# An antibody Fv against a LuxR family regulator

The starting design is an antibody Fv that sits on a largely helical face of its target, a LuxR family transcriptional regulator from Rubrobacter taiwanensis.

Target: MSTEQALEYALSEEEPPPPPEPRRAPDYLTRREREVATLAAQGFTNHRIAAELSISEYTVANHLRSILKKLGLRSRAQIPSRL

Starting design: VH: QVQLVQSGAEVKKPGASVKVSCKASGYTFTKHYMHWVRQAPGQGLEWMGWISPNSSETNFAQIFQGRVTLTRDTSISTAYMDLNRLKSDDTAVYYCARLGFDFENGFPLGMDVWGAGTTVTVSS VL: DIQMTQSPSSLSASVGDRVTITCQASQDIGELVNWYQQQPGKAPKLLIYDADTLQTGVPSRFSGSGSGTDFTFTISSLQPEDIGTYYCQQNYEGPTFGGGTKLEIK

Folding the sequences together gives this model.
């Protein structure tokens, strides 16, 4: 997975790549967002994600909203294609 | 019309407790989180906590943990905030606020409906 | 806790002026910021949610932008009724408010 890629990018101090294509998830997601996105990509419901991460479904929904906006996606079903 | 009607002003002594009510109308009470926010005189807004729309789940700001209890009675569409061991710096206006929700997309929005506030004065 | 640092703490402007208020989050919160107006003696009123989406019934002179940690709220042409205090609020985790910006009309 791209968790290492996201860390490597963040530490590299390289210029951001040109933005003609949707950005890849691991480069710009927060730590918490990556956790939520990974579980969502495995098909977990918000309820199950909340239980796994010991947070509320309210918080999971907020993170998913942020993830979809950052990745330029319209639905959580598209998350696997961008991780 | 969506409306939140709060109980009246309270004057308390340090060490006492207060219970503020918030009666909702004009919407499906069990579909929206309720937030509680306070504002000390001349100060900004301070989030206290929320209660889940259809369960007993609650979440509190760390500074209120152990002193605040949020409850609700769905049969009368009313939320309650209990604050105990009151101190003089708990003097504030206490608001209830409904969380707006986009049911088509499943996303929480902002606090779109607010009560008028309940003034709680704690004086020694 | 996610801290929201709002600036300026106060400002004074004339009717017709463009007014800009900023908020900075202590961590990346995506676009999950809301903006509220509190007129003197009144409860807060939601103006903008998700950084840039106007709440129903809010005049189009109000707008918002930003993502990540830096967010901006703008009044394109200040009106007399816009007096009050403006707050940002993160809606990412355990919602917290900025310190407020008191807006006065010259």
């Amino acid at each position: 997975m791209s968790t290492e890629q996201a860390l490597e990018y963040a530490l590299s101090e390289e210029e951001p790549p040109p933005p003609p294509e949707p950005r890849r998830a691991p480069d710009y997601l927060t730590r918490r967002e990556r956790e939520v996105a990974t579980l969502a990509a495995q098909g977990f419901t918000n309820h199950r994600i909340a239980a796994e991460l010991s947070i509320s479904e309210y918080t999971v929904a907020n993170h998913l909203r942020s993830i979809l906006k950052k990745l330029g996606l319209r639905s959580r079903a598209q998350i696997p294609s961008r991780l | 019309q969506v409306q939140l009607v709060q109980s009246g002003a309270e004057v308390k002594k340090p060490g006492a407790s207060v219970k503020v009510s918030c009666k909702a109308s004009g919407y499906t009470f069990t579909k929206h989180y309720m937030h509680w926010v306070r504002q000390a005189p001349g100060q900004g807004l301070e989030w206290m906590g929320w209660i889940s729309p259809n369960s007993s789940e609650t979440n509190f700001a760390q500074i209120f943990q152990g002193r605040v209890t949020l409850t609700r009675d769905t049969s009368i569409s009313t939320a309650y905030m209990d604050l105990n061991r009151l101190k003089s710096d708990d003097t504030a206006v206490y608001y209830c606020a409904r969380l707006g929700f986009d049911f088509e997309n499943g996303f929480p929005l902002g606090m779109d409906v607010w009560g008028a506030g309940t003034t709680v004065t704690v004086s020694s | 806790d996610i801290q929201m640092t709002q600036s300026p703490s106060s400002l004074s402007a004339s009717v017709g002026d463009r007014v800009t208020i900023t908020c900075q989050a202590s961590q990346d919160i995506g676009e999950l910021v809301n903006w509220y107006q509190q007129q003197p003696g009144k409860a807060p009123k939601l103006l903008i949610y998700d950084a840039d989406t106007l709440q129903t019934g809010v005049p189009s002179r109000f707008s918002g932008s930003g993502s990540g940690t830096d967010f901006t709220f703008t009044i394109s042409s200040l009106q007399p009724e816009d007096i009050g205090t403006y707050y940002c609020q993160q809606n990412y985790e355990g919602p917290t408010f900025g310190g407020g910006t008191k807006l006065e009309i010259k």

Numbering runs sequentially along each chain rather than by an antibody scheme. Every structure and outcome here is computed, and none is measured in the laboratory.

Heavy-chain Y33, H35, W50, L99 and P108 surround target Y58. Light-chain D28, E31, D50 and E93 form salt bridges with target K70, K69, R65 and R32, respectively.

## The CDR3 loops and their neighbors

What does heavy-chain P108D + light-chain Y92Q do? It underperforms the starting design in silico. P108 packs against target Y58 and A61, while Y92 hydrogen-bonds to target T30 and lies against E33 and H63. Both rings are lost, and the variant cannot be placed reliably.

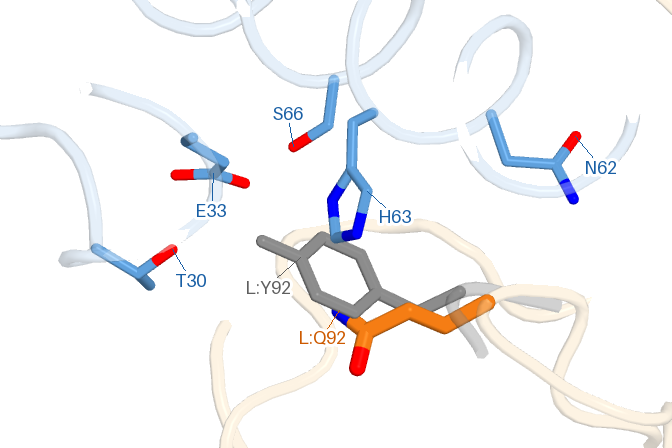
Light-chain Y92Q near target T30, E33 and H63, with the old side chain gray, the new one orange and the target blue. Here and below, any dashes link polar atoms that lie close in one sampled model; the description keeps to bonds found in a majority of the models.

How does heavy-chain F107D + light-chain N91Y fare? This pair also underperforms. F107 rests on target R65, and N91 hydrogen-bonds to target Y58 and, through backbone, N62. Aspartate might complement the arginine, but no dependable pose emerges.

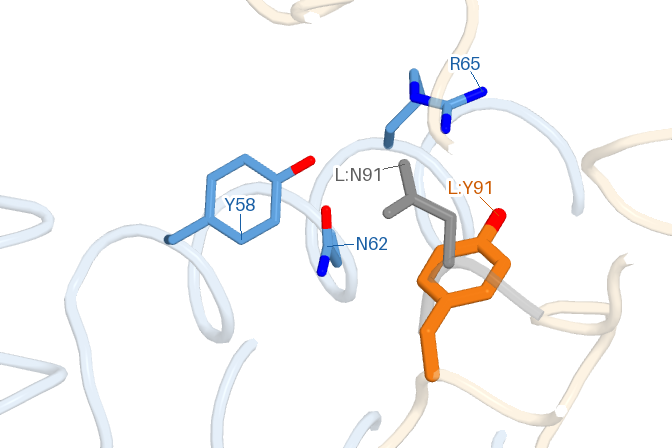
Light-chain N91Y near target Y58, N62 and R65.

What about heavy-chain F107E with light-chain Y92T + P95Y? It underperforms by a wide margin. The aromatic rings at 107 and 92 go, and a bulky one replaces a proline that only grazes target Y58. With the pose uncertain, no single cause stands out.

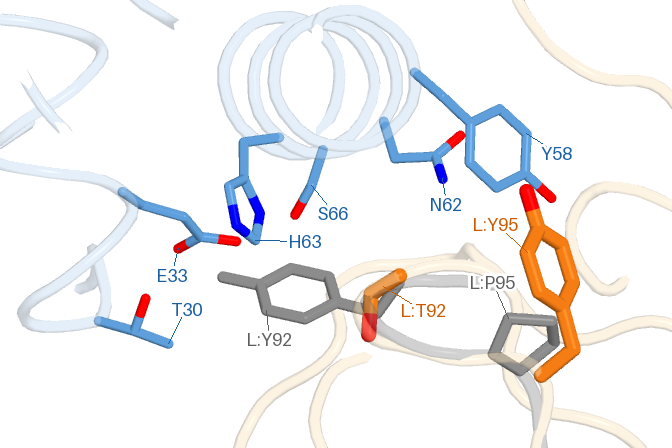
Light-chain Y92T + P95Y overlaid on the earlier pose, near target T30, Y58 and H63.

Where does heavy-chain Y33I + light-chain Y92N land? Far below the starting design in silico. Its new contacts are unresolved, but smaller side chains plausibly cover less of target Y58 and H63 than the tyrosines do.

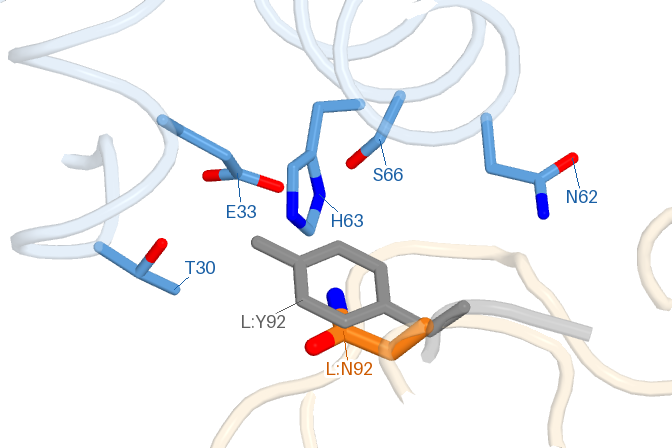
Light-chain Y92N overlaid on the earlier pose, near target T30, E33 and H63.

And heavy-chain Y33N with light-chain L32S + Y92H? It underperforms sharply. Besides both tyrosines, it gives up a leucine lying against target N62 and S66, and again its placement is unreliable.

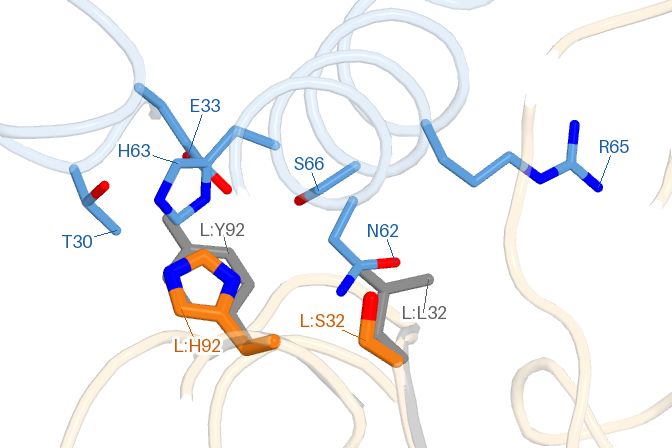
Light-chain L32S + Y92H overlaid on the earlier pose, near target N62, H63 and S66.

## Around target R65 and Y58

What follows from light-chain L32N + D50V? Performance is about level in silico, so the starting design remains the current lead. N32 only brushes the target, and V50 trades a salt bridge with target R65 and a backbone hydrogen bond with K69 for packing on R65. Heavy-chain F107 newly reaches target L68, perhaps compensating.

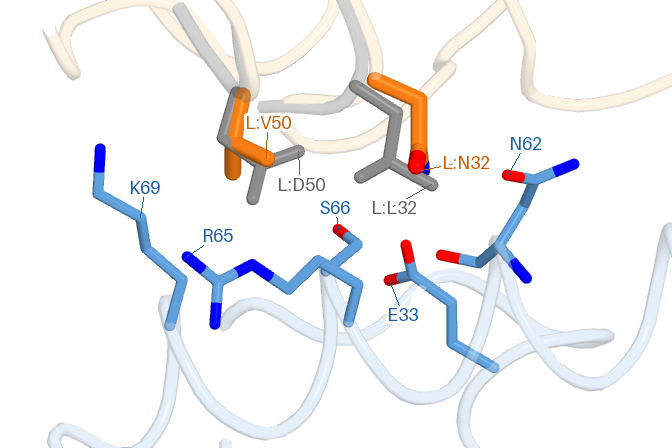
Light-chain L32N + D50V near target N62, R65 and K69, with the old binder overlaid on the new pose.

How does heavy-chain S55G + L99D compare? It outperforms in silico and becomes the current lead. D99, in CDR-H3, keeps leucine's packing against target Y58 and adds a hydrogen bond, as suits a carboxylate beside a tyrosine hydroxyl. Position 55, in CDR-H2, has no lasting contact either way. Heavy-chain N105 also gains a hydrogen bond to the target R74 backbone, and F107 reaches target A61, though heavy-chain E57 now sits near target E57, a like charge. D99 is the likelier contributor, but is not tested alone.

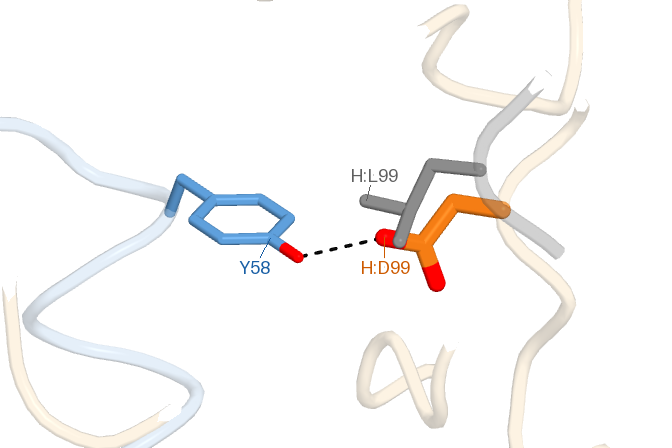
Heavy-chain L99D beside target Y58.

What happens with heavy-chain P108Q + light-chain D50A? It heavily underperforms the current lead. Q108 still touches target Y58 but loses proline's contact with A61 and its backbone hydrogen bond to R65. A50 cannot form the R65 salt bridge, and heavy-chain F107 leaves target L64. Proline may help hold CDR-H3 in shape.

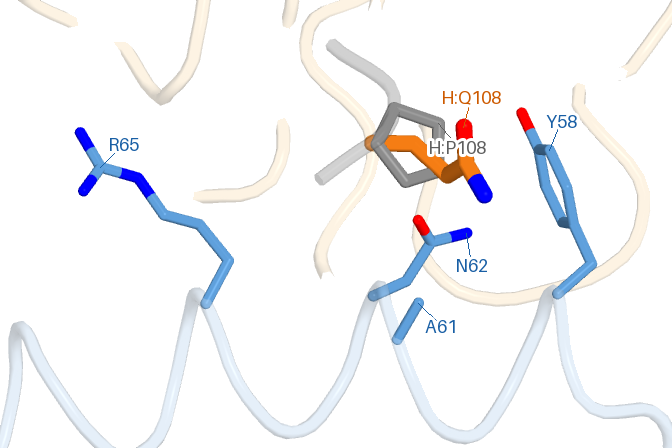
Heavy-chain P108Q near target Y58, A61 and R65.

How about heavy-chain Y33F with light-chain L32R + Y92I? It underperforms markedly in silico. F33 still lies against target Y58, but I92 loses the hydrogen bond to target T30. R32 hydrogen-bonds to target N62 while bringing positive charge near R65, which is probably unfavorable. Heavy-chain H35 also loses its hydrogen bond to target Y58.

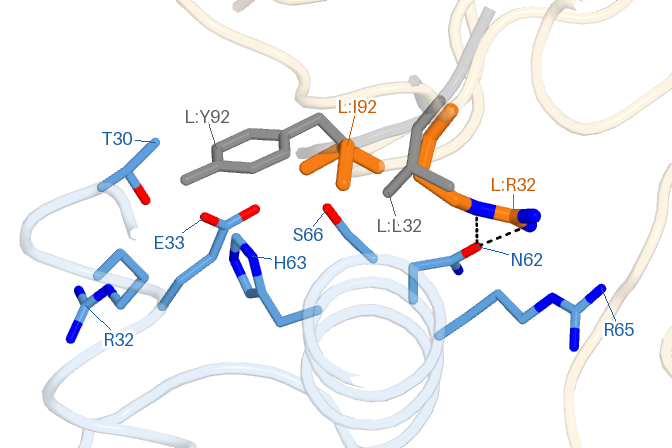
Light-chain L32R + Y92I near target T30, N62, H63 and R65.

What comes of heavy-chain P108Y with light-chain D50N + E93V? It underperforms the current lead. Y108 preserves packing on target Y58 and A61 but not the backbone hydrogen bond to R65. Neutral N50 forfeits the R65 salt bridge, and V93 loses glutamate's faint contacts. Heavy-chain F107 again leaves target L64.

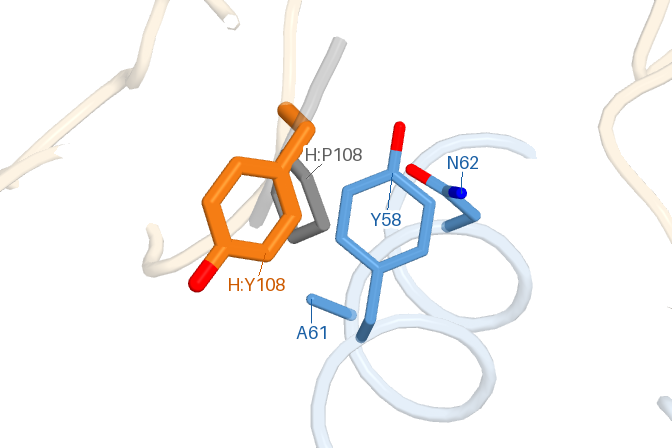
Heavy-chain P108Y near target Y58 and A61, with the old binder overlaid on the new pose.

## The rim, from target H47 to R74

What is the effect of heavy-chain E57R + F101L + N105Y? It outperforms in silico and takes over as the current lead, retaining S55G + L99D. R57, in CDR-H2, removes the like-charge pairing with target E57 and hydrogen-bonds to target H47. In CDR-H3, Y105 trades asparagine's bond to the target R74 backbone for one to the L73 backbone, and packs against L68 and R74. Position 101 makes no stable contact before or after. Charge relief and broader packing may both help, but their shares cannot be separated.

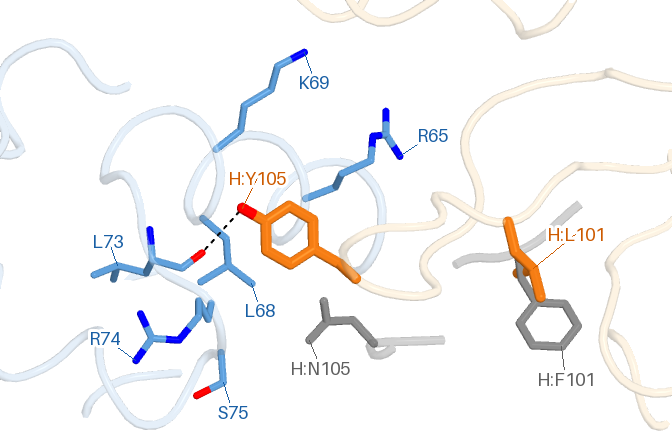
Heavy-chain F101L + N105Y near target L68, L73 and R74.

How does heavy-chain Y105F + light-chain D50P perform? It underperforms by a long way. F105 keeps the packing but, lacking a hydroxyl, loses the bond to target L73. P50 hardly reaches target R65, whereas D50 forms salt bridges with both R65 and K69. Heavy-chain R57 also loses target H47.

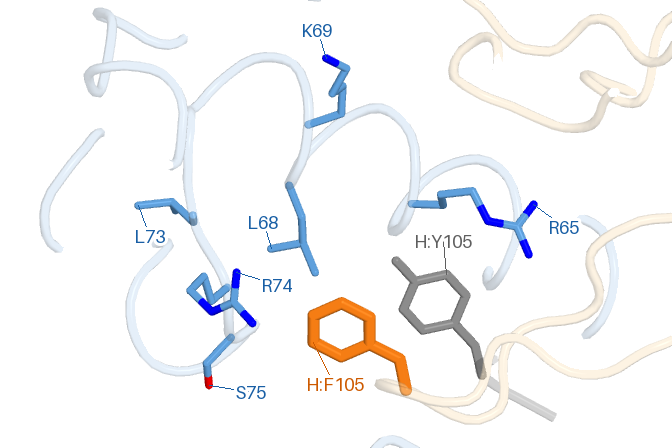
Heavy-chain Y105F near target L68, L73 and R74.

What about heavy-chain R57T + D99M with light-chain D50Q? In silico, it falls far short of the current lead. It replaces the polar partners of target H47, Y58, R65 and K69 all at once, and yields no trustworthy pose to show which matters most.

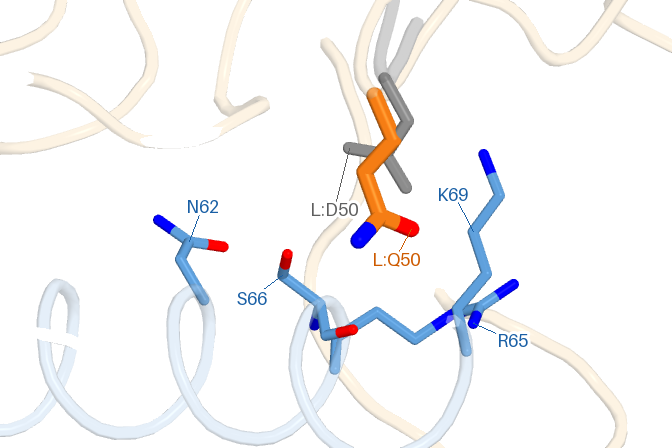
Light-chain D50Q near target R65 and K69.

What results from heavy-chain Y105R with light-chain D50N + G94L? It underperforms severely. R105 merely skims target R74, another positive residue, and abandons L68 and L73. N50 still touches target R65 and K69 but without salt bridges, while L94 loses glycine's slight contact with target T59.

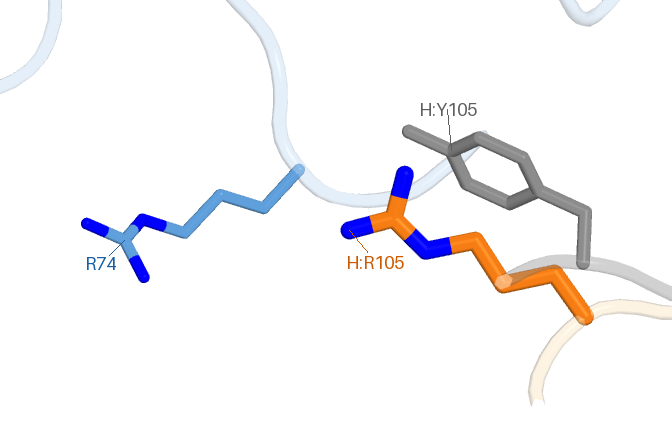
Heavy-chain Y105R near target R74, with the old binder overlaid on the new pose.

Where does light-chain G30M + E31Y stand? It greatly underperforms in silico. In CDR-L1, M30 adds packing against target E33, H63 and S66. Y31 lies against target K69 and K70, shedding glutamate's like-charge approach to E33 but also its K70 salt bridge. Light-chain D50 loses its bridge to target K69, and Y92 its bond to T30, suggesting that the added bulk disturbs neighboring polar contacts.

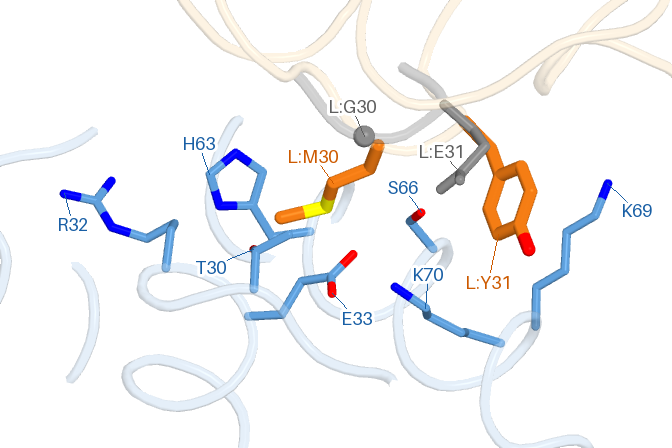
Light-chain G30M + E31Y near target E33, H63, K69 and K70.

And heavy-chain D99G + F107Y with light-chain D50H? It underperforms substantially, and its position on the target is uncertain. The acids facing target Y58, R65 and K69 disappear. F107 lies against target A61, L64, R65 and L68, a largely nonpolar patch that may not welcome a hydroxyl.

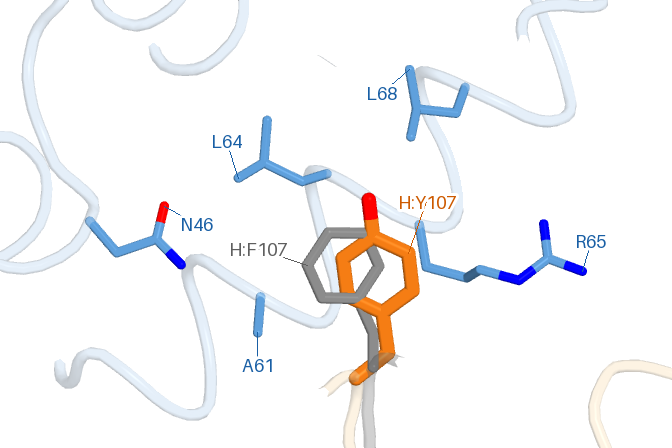
Heavy-chain F107Y near target A61, L64, R65 and L68.

## What this target wants from a binder

The best design carries heavy-chain S55G + E57R + L99D + F101L + N105Y and an unchanged light chain. It far outperforms the start in silico, with a moderately confident predicted interface.

Final design: VH: QVQLVQSGAEVKKPGASVKVSCKASGYTFTKHYMHWVRQAPGQGLEWMGWISPNGSRTNFAQIFQGRVTLTRDTSISTAYMDLNRLKSDDTAVYYCARDGLDFEYGFPLGMDVWGAGTTVTVSS VL: DIQMTQSPSSLSASVGDRVTITCQASQDIGELVNWYQQQPGKAPKLLIYDADTLQTGVPSRFSGSGSGTDFTFTISSLQPEDIGTYYCQQNYEGPTFGGGTKLEIK

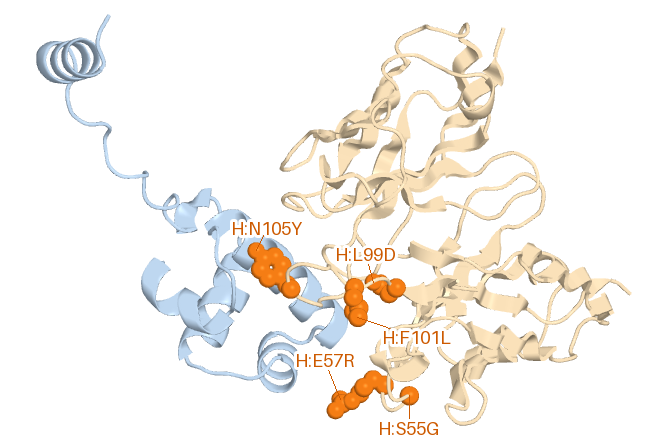
The final complex, with the target pale blue, the binder pale orange and side chains that differ from the start as orange spheres.

Every trial combines mutations, so preferences at single positions are inferences. The predictions favor enclosing target Y58 with heavy-chain Y33, H35, W50 and P108, with hydrogen bonds from heavy-chain D99 and light-chain N91. They favor aromatic side chains on either flank: heavy-chain F107 over target A61, L64, R65 and L68, heavy-chain Y105 reaching L68, L73 and R74, and light-chain Y92 at T30 and H63. Heavy-chain R57 suits the edge near target H47 and E57.

Light-chain acids E31, D50 and E93 complement target K70, R65, K69 and R32, although D50V is tolerated alongside L32N in the starting design. The predictions disfavor combinations that replace light-chain Y92 or heavy-chain Y33, F107 or P108, put positive charge beside target R65 or R74, or add bulk at light-chain 30 and 31.